The target is a CENP-V/GFA domain-containing protein from Simiduia.

Target sequence: MHKSEERTLNRKAECCCGQLSVEVYGEPYLHSICHCSDCKKRTGSAFGISSYFKKDAVIAQSGKTDQYSFYHKEKNHEQIRHFCSSCGTTLYWYVSSFPDLVGIAGGCFIEDSLGEPTYSISHGGKLPWVRISEDIETNA

Starting nanobody, numbered sequentially rather than by an antibody scheme: QVQLVESGGGLVQAGGSLRLSCAASGSIANAILMGWYRQAPGKQRELVAAIFSNGLLLYADSVKGRFTLSRDNAKNTVYLQMNSLKPEDTAVYYCNVYKNRAYWGQGTQVTVSS

In silico complex, binder last:
Amino acid sequence: MHKSEERTLNRKAECCCGQLSVEVYGEPYLHSICHCSDCKKRTGSAFGISSYFKKDAVIAQSGKTDQYSFYHKEKNHEQIRHFCSSCGTTLYWYVSSFPDLVGIAGGCFIEDSLGEPTYSISHGGKLPWVRISEDIETNA
Amino acid sequence: QVQLVESGGGLVQAGGSLRLSCAASGSIANAILMGWYRQAPGKQRELVAAIFSNGLLLYADSVKGRFTLSRDNAKNTVYLQMNSLKPEDTAVYYCNVYKNRAYWGQGTQVTVSS
Repeated sequence: MHKSEERTLNRKAECCCGQLSVEVYGEPYLHSICHCSDCKKRTGSAFGISSYFKKDAVIAQSGKTDQYSFYHKEKNHEQIRHFCSSCGTTLYWYVSSFPDLVGIAGGCFIEDSLGEPTYSISHGGKLPWVRISEDIETNA
Repeated sequence: QVQLVESGGGLVQAGGSLRLSCAASGSIANAILMGWYRQAPGKQRELVAAIFSNGLLLYADSVKGRFTLSRDNAKNTVYLQMNSLKPEDTAVYYCNVYKNRAYWGQGTQVTVSS
């Protein structure tokens, strides 16, 4: 029951159209801003936000996905992305570097429930006009 | 750049123990993940044990209770204590550190004879 003094942390992430969703409990093992080229292309944005949870922290999943598998050259690992069959949102993925974890798109958590990333990584790809809060640890 | 050098592999009889060491050039104190993978002939490389930057540990089910991962940031070294070894633990063991990307050692052979 009491693993910490914090409240129970159930969080839901969903795609743009809402048909694909995932619910997790607890805190992520890794919560980062990633400036690599693949994250920018995945999101069509200045960076991606990745949150990694243990697979057994997933308490519910629903909806239909299609998959995209590739070798991530910059990260030197394999990745399998699951994206919404209807709207195309990439909601979660698996990487060979963290085989017991699921990565979830941080920007897809509803009600801003996830909080701040603790790392900002792959700064070789960071756009020069993006400024990262001093509270977030940067890693090249 | 991170360079990783494994040591401690070898031939051991079933039920025996080995301790693997991985010395890193450069600091591993802020690595996101560090640990050990292994690859047997004809199989894919698989995770054995890892430690995350927040201190959480992850072990493959096949090694839980037998293997212990530890690190010494002051010495830039990651250790894998392998007890109660079985023939199915025979593989090349690779040290892995993830910072901005995955870095790999050259591998050290562990052979467990029946």

Every structure and binding outcome here comes from computation, with no laboratory measurement behind it.

## Step 1: L33F

Q: In the binder's CDR1, Leu33 rests against target Phe98. Does L33F impair binding?

A: No, predicted binding is left about intact. The new ring meets the same Phe98, suggesting that either hydrophobic side chain serves, while binder Asn100 loses a backbone hydrogen bond to target Lys75. The starting design remains the baseline.

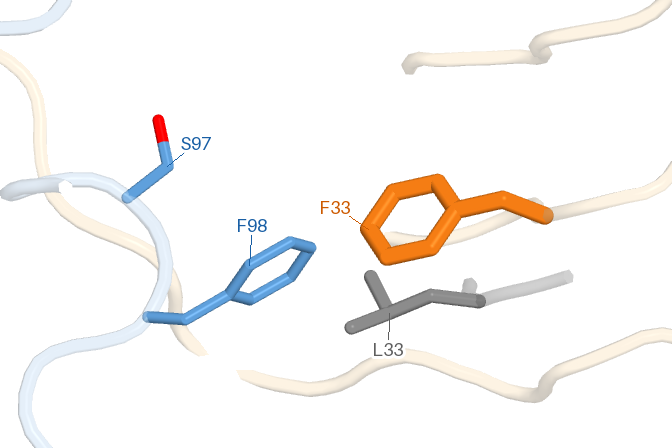
L33F near target Ser97 and Phe98, with the old side chain gray, the new one orange and target residues blue. Dashes in these pictures mark polar contacts in a single prediction; the description keeps to bonds found in a majority of the models.

## Step 2: N54G/L56V/K99D

Q: In CDR2, Asn54 hydrogen-bonds to the backbone of target Tyr29, and Leu56 lies against that tyrosine. In CDR3, Lys99 grazes target Asn139. Is binding lost with N54G/L56V/K99D?

A: Yes, predicted binding declines, and the mutations are discarded. No reliable pose emerges. Trimming both CDR2 side chains may loosen the hold on Tyr29, but the charge reversal could also contribute.

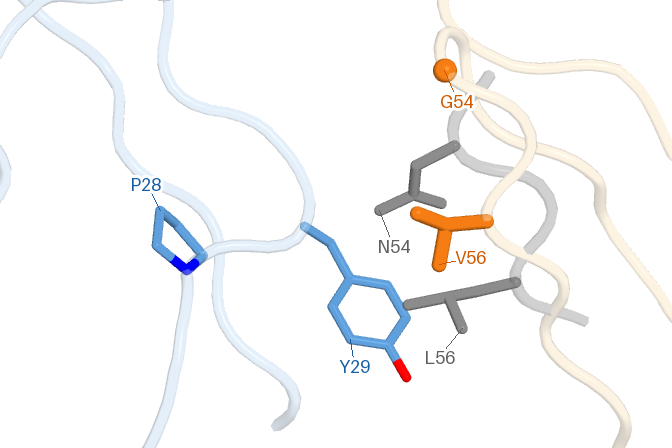
N54G/L56V beside target Pro28 and Tyr29.

## Step 3: S53W/L56I/Y98N

Q: Binder Ser53 in CDR2 hydrogen-bonds to target Tyr119, Leu56 contacts target Tyr29, and Tyr98 in CDR3 covers target Ser97 and Phe98. Is S53W/L56I/Y98N harmful or helpful?

A: Harmful, the prediction suggests, so the baseline stays. The binder's placement becomes uncertain. Tryptophan may be too bulky, or asparagine too polar for its aromatic neighbour, but the three effects cannot be separated.

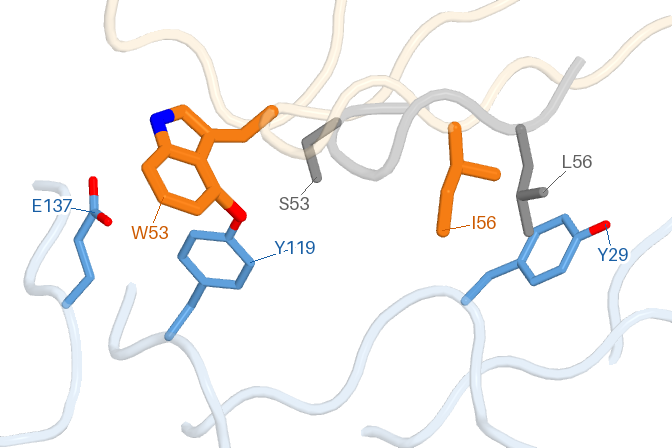
S53W/L56I with target Tyr29, Tyr119 and Glu137.

## Step 4: N54P

Q: Binder Asn54 makes the hydrogen bond to target Tyr29's backbone. Any binding benefit from N54P alone?

A: None. It is a predicted liability and is set aside. With no dependable pose, the cause is a guess: proline restricts the backbone and lacks an amide hydrogen, which may distort the CDR2 turn.

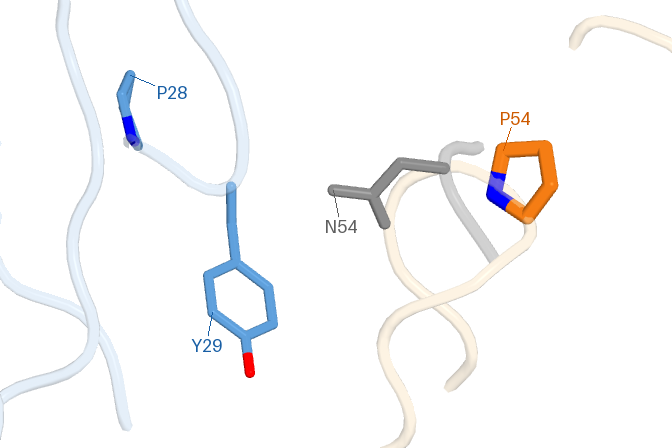
N54P laid onto the earlier design's pose, near target Pro28 and Tyr29.

## Step 5: I32K/L58F/R101H

Q: Binder Ile32 in CDR1 touches target Leu30, Leu58 in CDR2 touches target Asp100, and Arg101 in CDR3 lies along target Lys75. Would dropping I32K/L58F/R101H mean missing a better binder?

A: No, drop it; predicted binding declines. The complex cannot be placed with confidence. A charged lysine beside hydrophobic Leu30 is a plausible cost, though either new ring might also fit poorly.

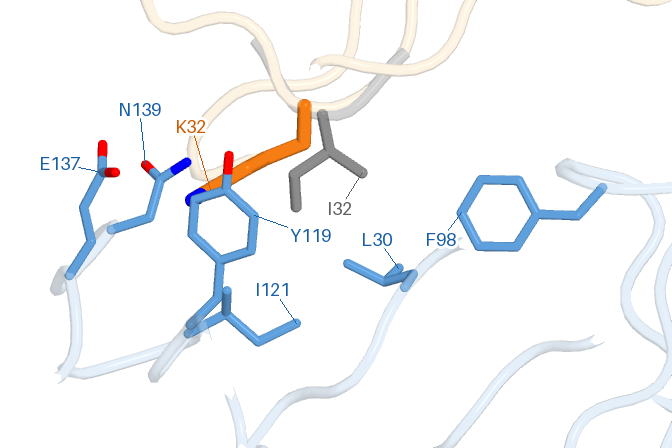
I32K laid onto the earlier design's pose, among target Leu30, Phe98, Tyr119, Ile121, Glu137 and Asn139.

## Step 6: F52L

Q: Binder Phe52 in CDR2 nestles among target Tyr29, Phe98 and Leu101. True or false: F52L would cost the binder some of its binding.

A: False; predicted binding is roughly retained, and the baseline stands. The pose shifts, leaving leucine only skimming target Tyr29, Leu30 and Tyr119. Binder Ile32 reaches Tyr119, while binder Leu56, Tyr98 and Ala102 each lose a contact. These contacts do not explain the even result.

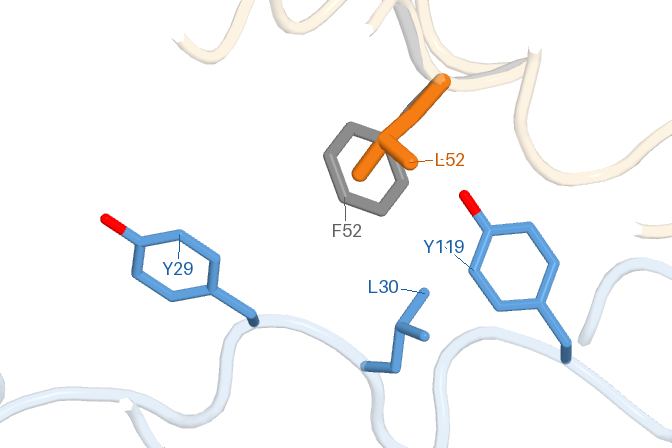
F52L with target Tyr29, Leu30 and Tyr119, the old binder laid onto the new pose.

## Step 7: L56M

Q: Binder Leu56 leans on target Tyr29. Does L56M impair binding?

A: No, modelled binding is about the same, and leucine stays. Methionine keeps the Tyr29 contact, probably because its flexible, nonpolar chain covers the ring comparably. Elsewhere, binder Arg101 picks up target Asn76.

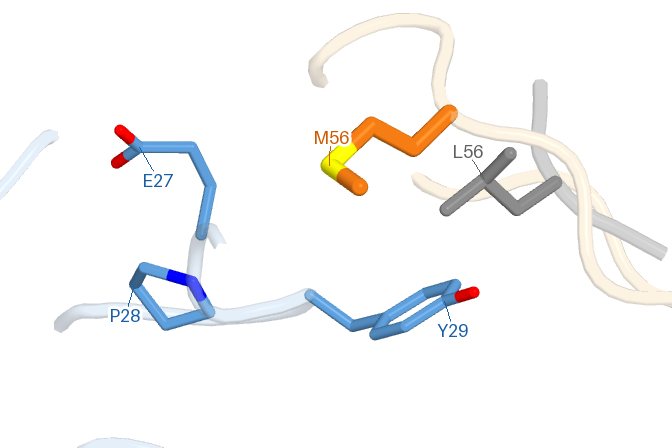
L56M beside target Glu27, Pro28 and Tyr29.

## Step 8: Y98M

Q: Binder Tyr98 sits against target Ser97 and Phe98. Is binding lost with Y98M?

A: No, it is predicted to be largely preserved, and the baseline is unchanged. Methionine finds no lasting partner and the pose moves, costing binder Leu33, Phe52 and Asn100 a contact each. Binder Asn30 gains hydrogen bonds to target Tyr119 and Glu137, which may compensate.

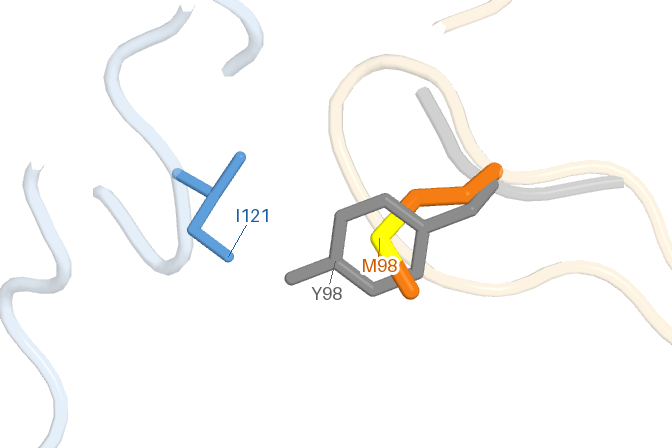
Y98M with target Ile121, the old binder laid onto the new pose.

## Step 9: N30T/L56V/A102R

Q: Binder Asn30 in CDR1 brushes target Glu137 and Asn139, Leu56 contacts target Tyr29, and Ala102 in CDR3 forms a backbone-to-backbone hydrogen bond with target Lys75. Is N30T/L56V/A102R harmful or helpful?

A: Harmful, by prediction, and it is left behind. No convincing pose results. Arginine might repel Lys75, or the shorter valine might cover Tyr29 poorly; neither is tested alone here.

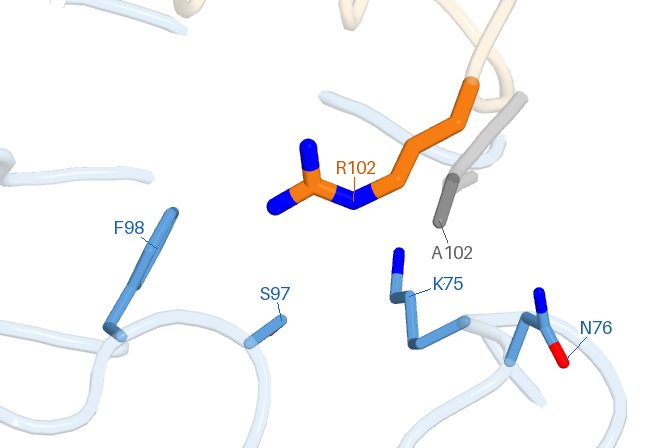
A102R near target Lys75, Asn76, Ser97 and Phe98.

## Step 10: A102T

Q: Binder Ala102 holds target Lys75 through its backbone. Any binding benefit from A102T?

A: No benefit and no harm are predicted, so alanine stays. Threonine makes no stable contact, binder Asn100 loses its bond to Lys75, and binder Tyr98 leaves target Ser97. Branching near the backbone may disturb the loop, though why this costs so little is unclear.

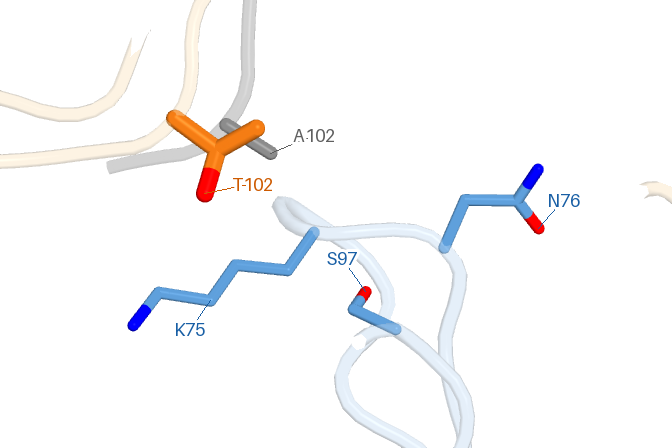
A102T near target Lys75, Asn76 and Ser97.

## Step 11: N30Y

Q: Binder Asn30 only just reaches target Glu137 and Asn139. Would dropping N30Y mean missing a better binder?

A: No, it is expected to bind about the same and is not kept. Tyrosine lies against both residues and adds a backbone hydrogen bond to Asn139, while binder Arg101 meets target Asn76. Extra contact at this polar edge seems to be worth little.

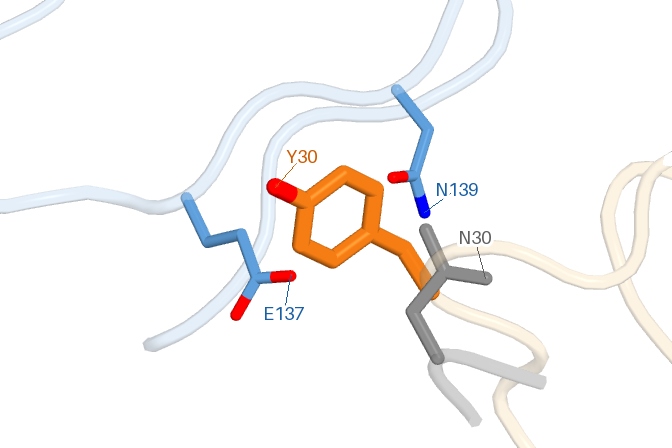
N30Y beside target Glu137 and Asn139.

## Step 12: K99R

Q: Binder Lys99 has a marginal contact with target Asn139. True or false: K99R would cost some binding.

A: False; computed binding holds about level, and lysine stays. Arginine keeps the positive charge and settles on no target residue, so the swap probably changes little at the interface.

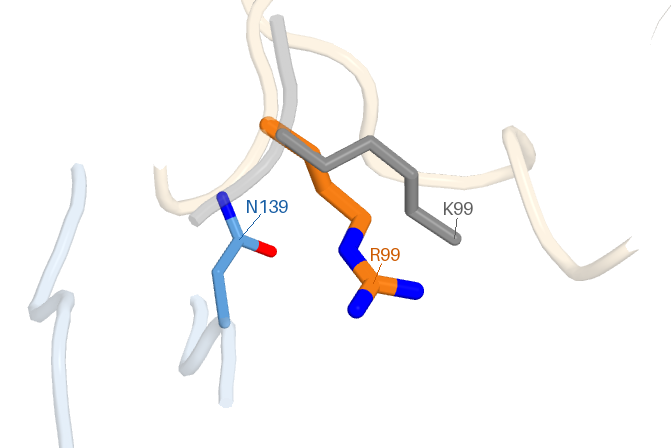
K99R near target Asn139.

## Step 13: S53L

Q: Binder Ser53 offers a hydrogen bond to target Tyr119. Does S53L impair binding?

A: No, it improves predicted binding and becomes the baseline. Leucine presses against target Tyr119 and Asn139 and hydrogen-bonds to Tyr119 through its backbone. Binder Asn54 now engages Tyr119 too, and binder Tyr98 reaches target Lys75, although binder Asn100 loses its bond there. A medium-sized hydrophobic side chain likely covers the tyrosine ring better than serine can.

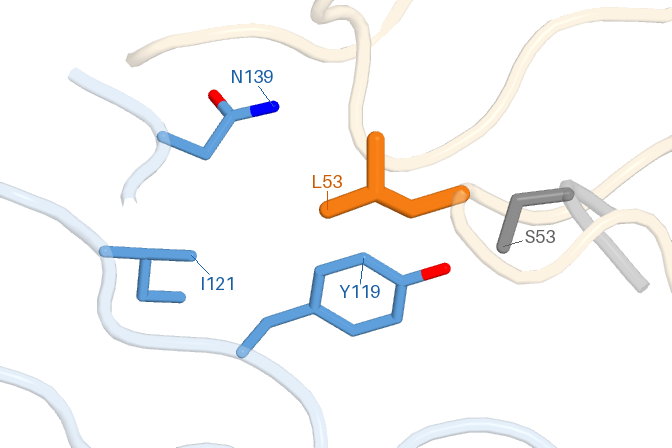
S53L among target Tyr119, Ile121 and Asn139.

## Step 14: N54G/L56R/Y98F

Q: With Leu53 in place, binder Asn54 hydrogen-bonds to target Tyr29 and Tyr119, Leu56 touches Tyr29, and Tyr98 contacts target Lys75, His77, Ser97 and Phe98. Is binding lost with N54G/L56R/Y98F?

A: No, a gain is predicted, and all three mutations join the baseline. Arg56 lies along target Glu27 and Tyr29 and hydrogen-bonds to the backbone of Glu27 and Pro28. Gly54 only brushes Tyr119, and the binder's new Phe98 keeps the tyrosine's partners. Binder Leu47 meets target Asp100, while binder Asp61 comes near the like-charged target Asp56.

Arginine's reach and its charge near Glu27 offer an appealing explanation, but the credit belongs to the group. Glycine, part of the setback in step 2, is evidently acceptable in this company.

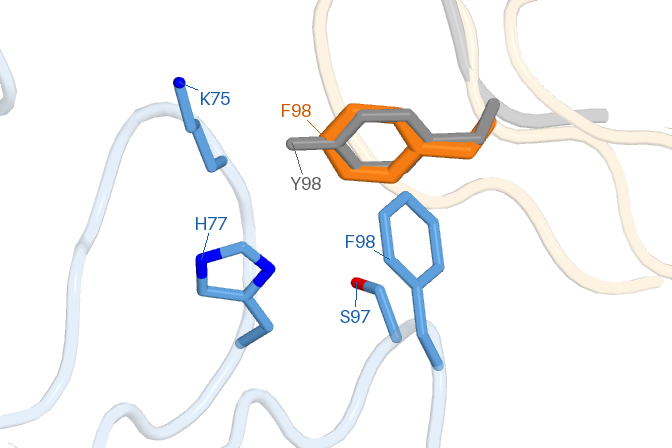
Y98F among target Lys75, His77, Ser97 and Phe98.

## Step 15: L33W/F52V/F98L

Q: Binder Leu33 touches target Phe98, Phe52 touches target Tyr29 and Leu101, and binder Phe98 spans target Lys75, His77, Ser97 and Phe98. Is L33W/F52V/F98L harmful or helpful?

A: Harmful in the model, so the baseline holds. The pose shifts. Trp33 reaches target Leu30, Phe98 and Leu101, but Val52 scarcely meets Tyr29, and Leu98 keeps only target Phe98. Binder Leu53, Arg56 and Leu58 each lose a contact. The rings at 52 and 98 were each replaceable earlier, so losing both, or adding tryptophan's bulk, may be the trouble.

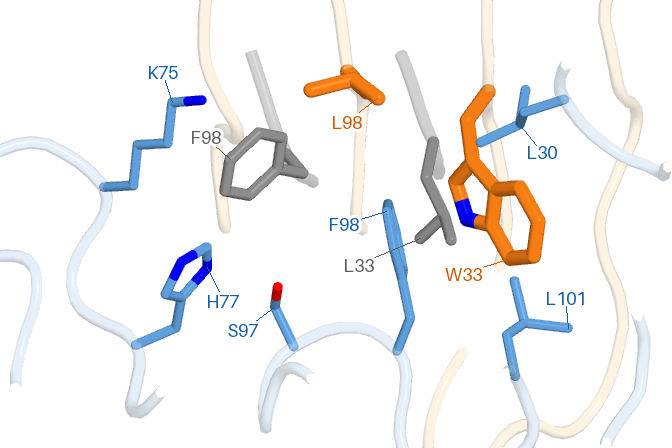
F98L/L33W with target Leu30, Lys75, His77, Ser97, Phe98 and Leu101.

## Step 16: A102N

Q: Binder Ala102 now makes backbone hydrogen bonds to target Lys75 and Asn76. Any binding benefit from A102N?

A: Neither benefit nor harm is predicted, and the baseline stays. Asparagine keeps the Lys75 bond and hydrogen-bonds to target Ser97 and the backbone of Asn76. Binder Phe52 gains target Phe98 as binder Phe98 loses it, and both the Leu47 contact and the aspartate pairing disappear. Gains and losses may cancel.

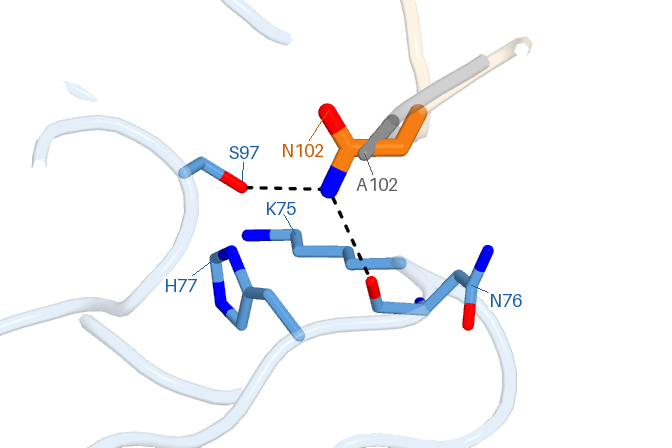
A102N among target Lys75, Asn76, His77 and Ser97.

## Step 17: I32L/L33Q/A102N

Q: Binder Ile32 skims target Leu30, Phe98 and Ile121, Leu33 rests on target Phe98, and Ala102 bonds to target Lys75 and Asn76. Would dropping I32L/L33Q/A102N mean missing a better binder?

A: Yes, keep it; it is predicted to bind better and becomes the baseline. Leu32 settles against Ile121. Gln33 retains the Phe98 contact and adds a hydrogen bond to the backbone of target Ser97. Asn102 repeats its bonds from step 16 and also lies against Asn76. Binder Phe52 gains target Leu30, and the aspartate pairing goes. Since A102N alone changed little, the gain probably needs one or both CDR1 mutations, perhaps together with it.

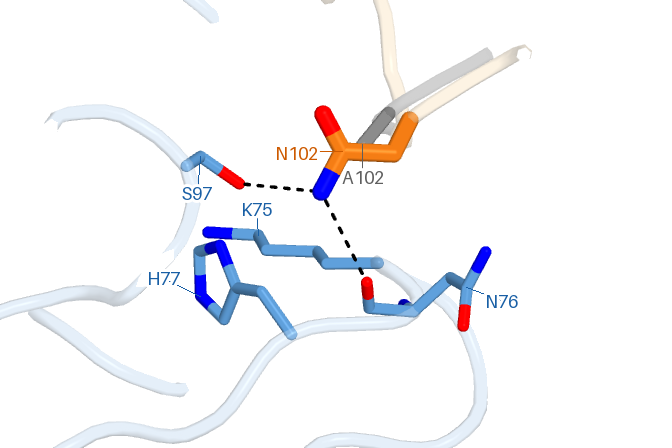
A102N from the triple mutant, with target Lys75, Asn76, His77 and Ser97.

## What the predictions favor

The best design carries I32L/L33Q/S53L/N54G/L56R/Y98F/A102N. It is predicted to bind far better than the start, with moderate confidence in the modelled interface.

Final sequence: QVQLVESGGGLVQAGGSLRLSCAASGSIANALQMGWYRQAPGKQRELVAAIFLGGRLLYADSVKGRFTLSRDNAKNTVYLQMNSLKPEDTAVYYCNVFKNRNYWGQGTQVTVSS

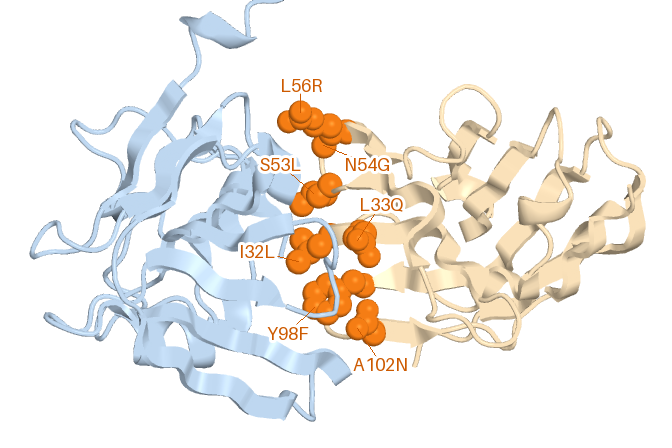
The final complex, with the target pale blue, the binder pale orange and side chains that differ from the start as orange spheres.

The predictions favor hydrophobic cover for the target's aromatic and aliphatic residues. The clearest case is leucine at binder position 53, against target Tyr119. The best design also places Leu32 on target Ile121, Phe52 among target Tyr29, Leu30, Phe98 and Leu101, and its own Phe98 across target Lys75, His77, Ser97 and Phe98.

Around these, they favor polar side chains that reach exposed target backbone: Arg56 to Glu27 and Pro28, Gln33 to Ser97, and Asn102 to Asn76. Each helped only as part of a group, as did Gly54. The swaps tried singly at binder positions 30 and 99 offer little.

The predictions disfavor proline at 54 and, more tentatively, shrinking both 52 and 98 while enlarging 33. Valine or isoleucine at 56, tryptophan at 53, lysine at 32 and arginine at 102 appear only in combinations that fared worse, so they call for caution without being individually ruled out.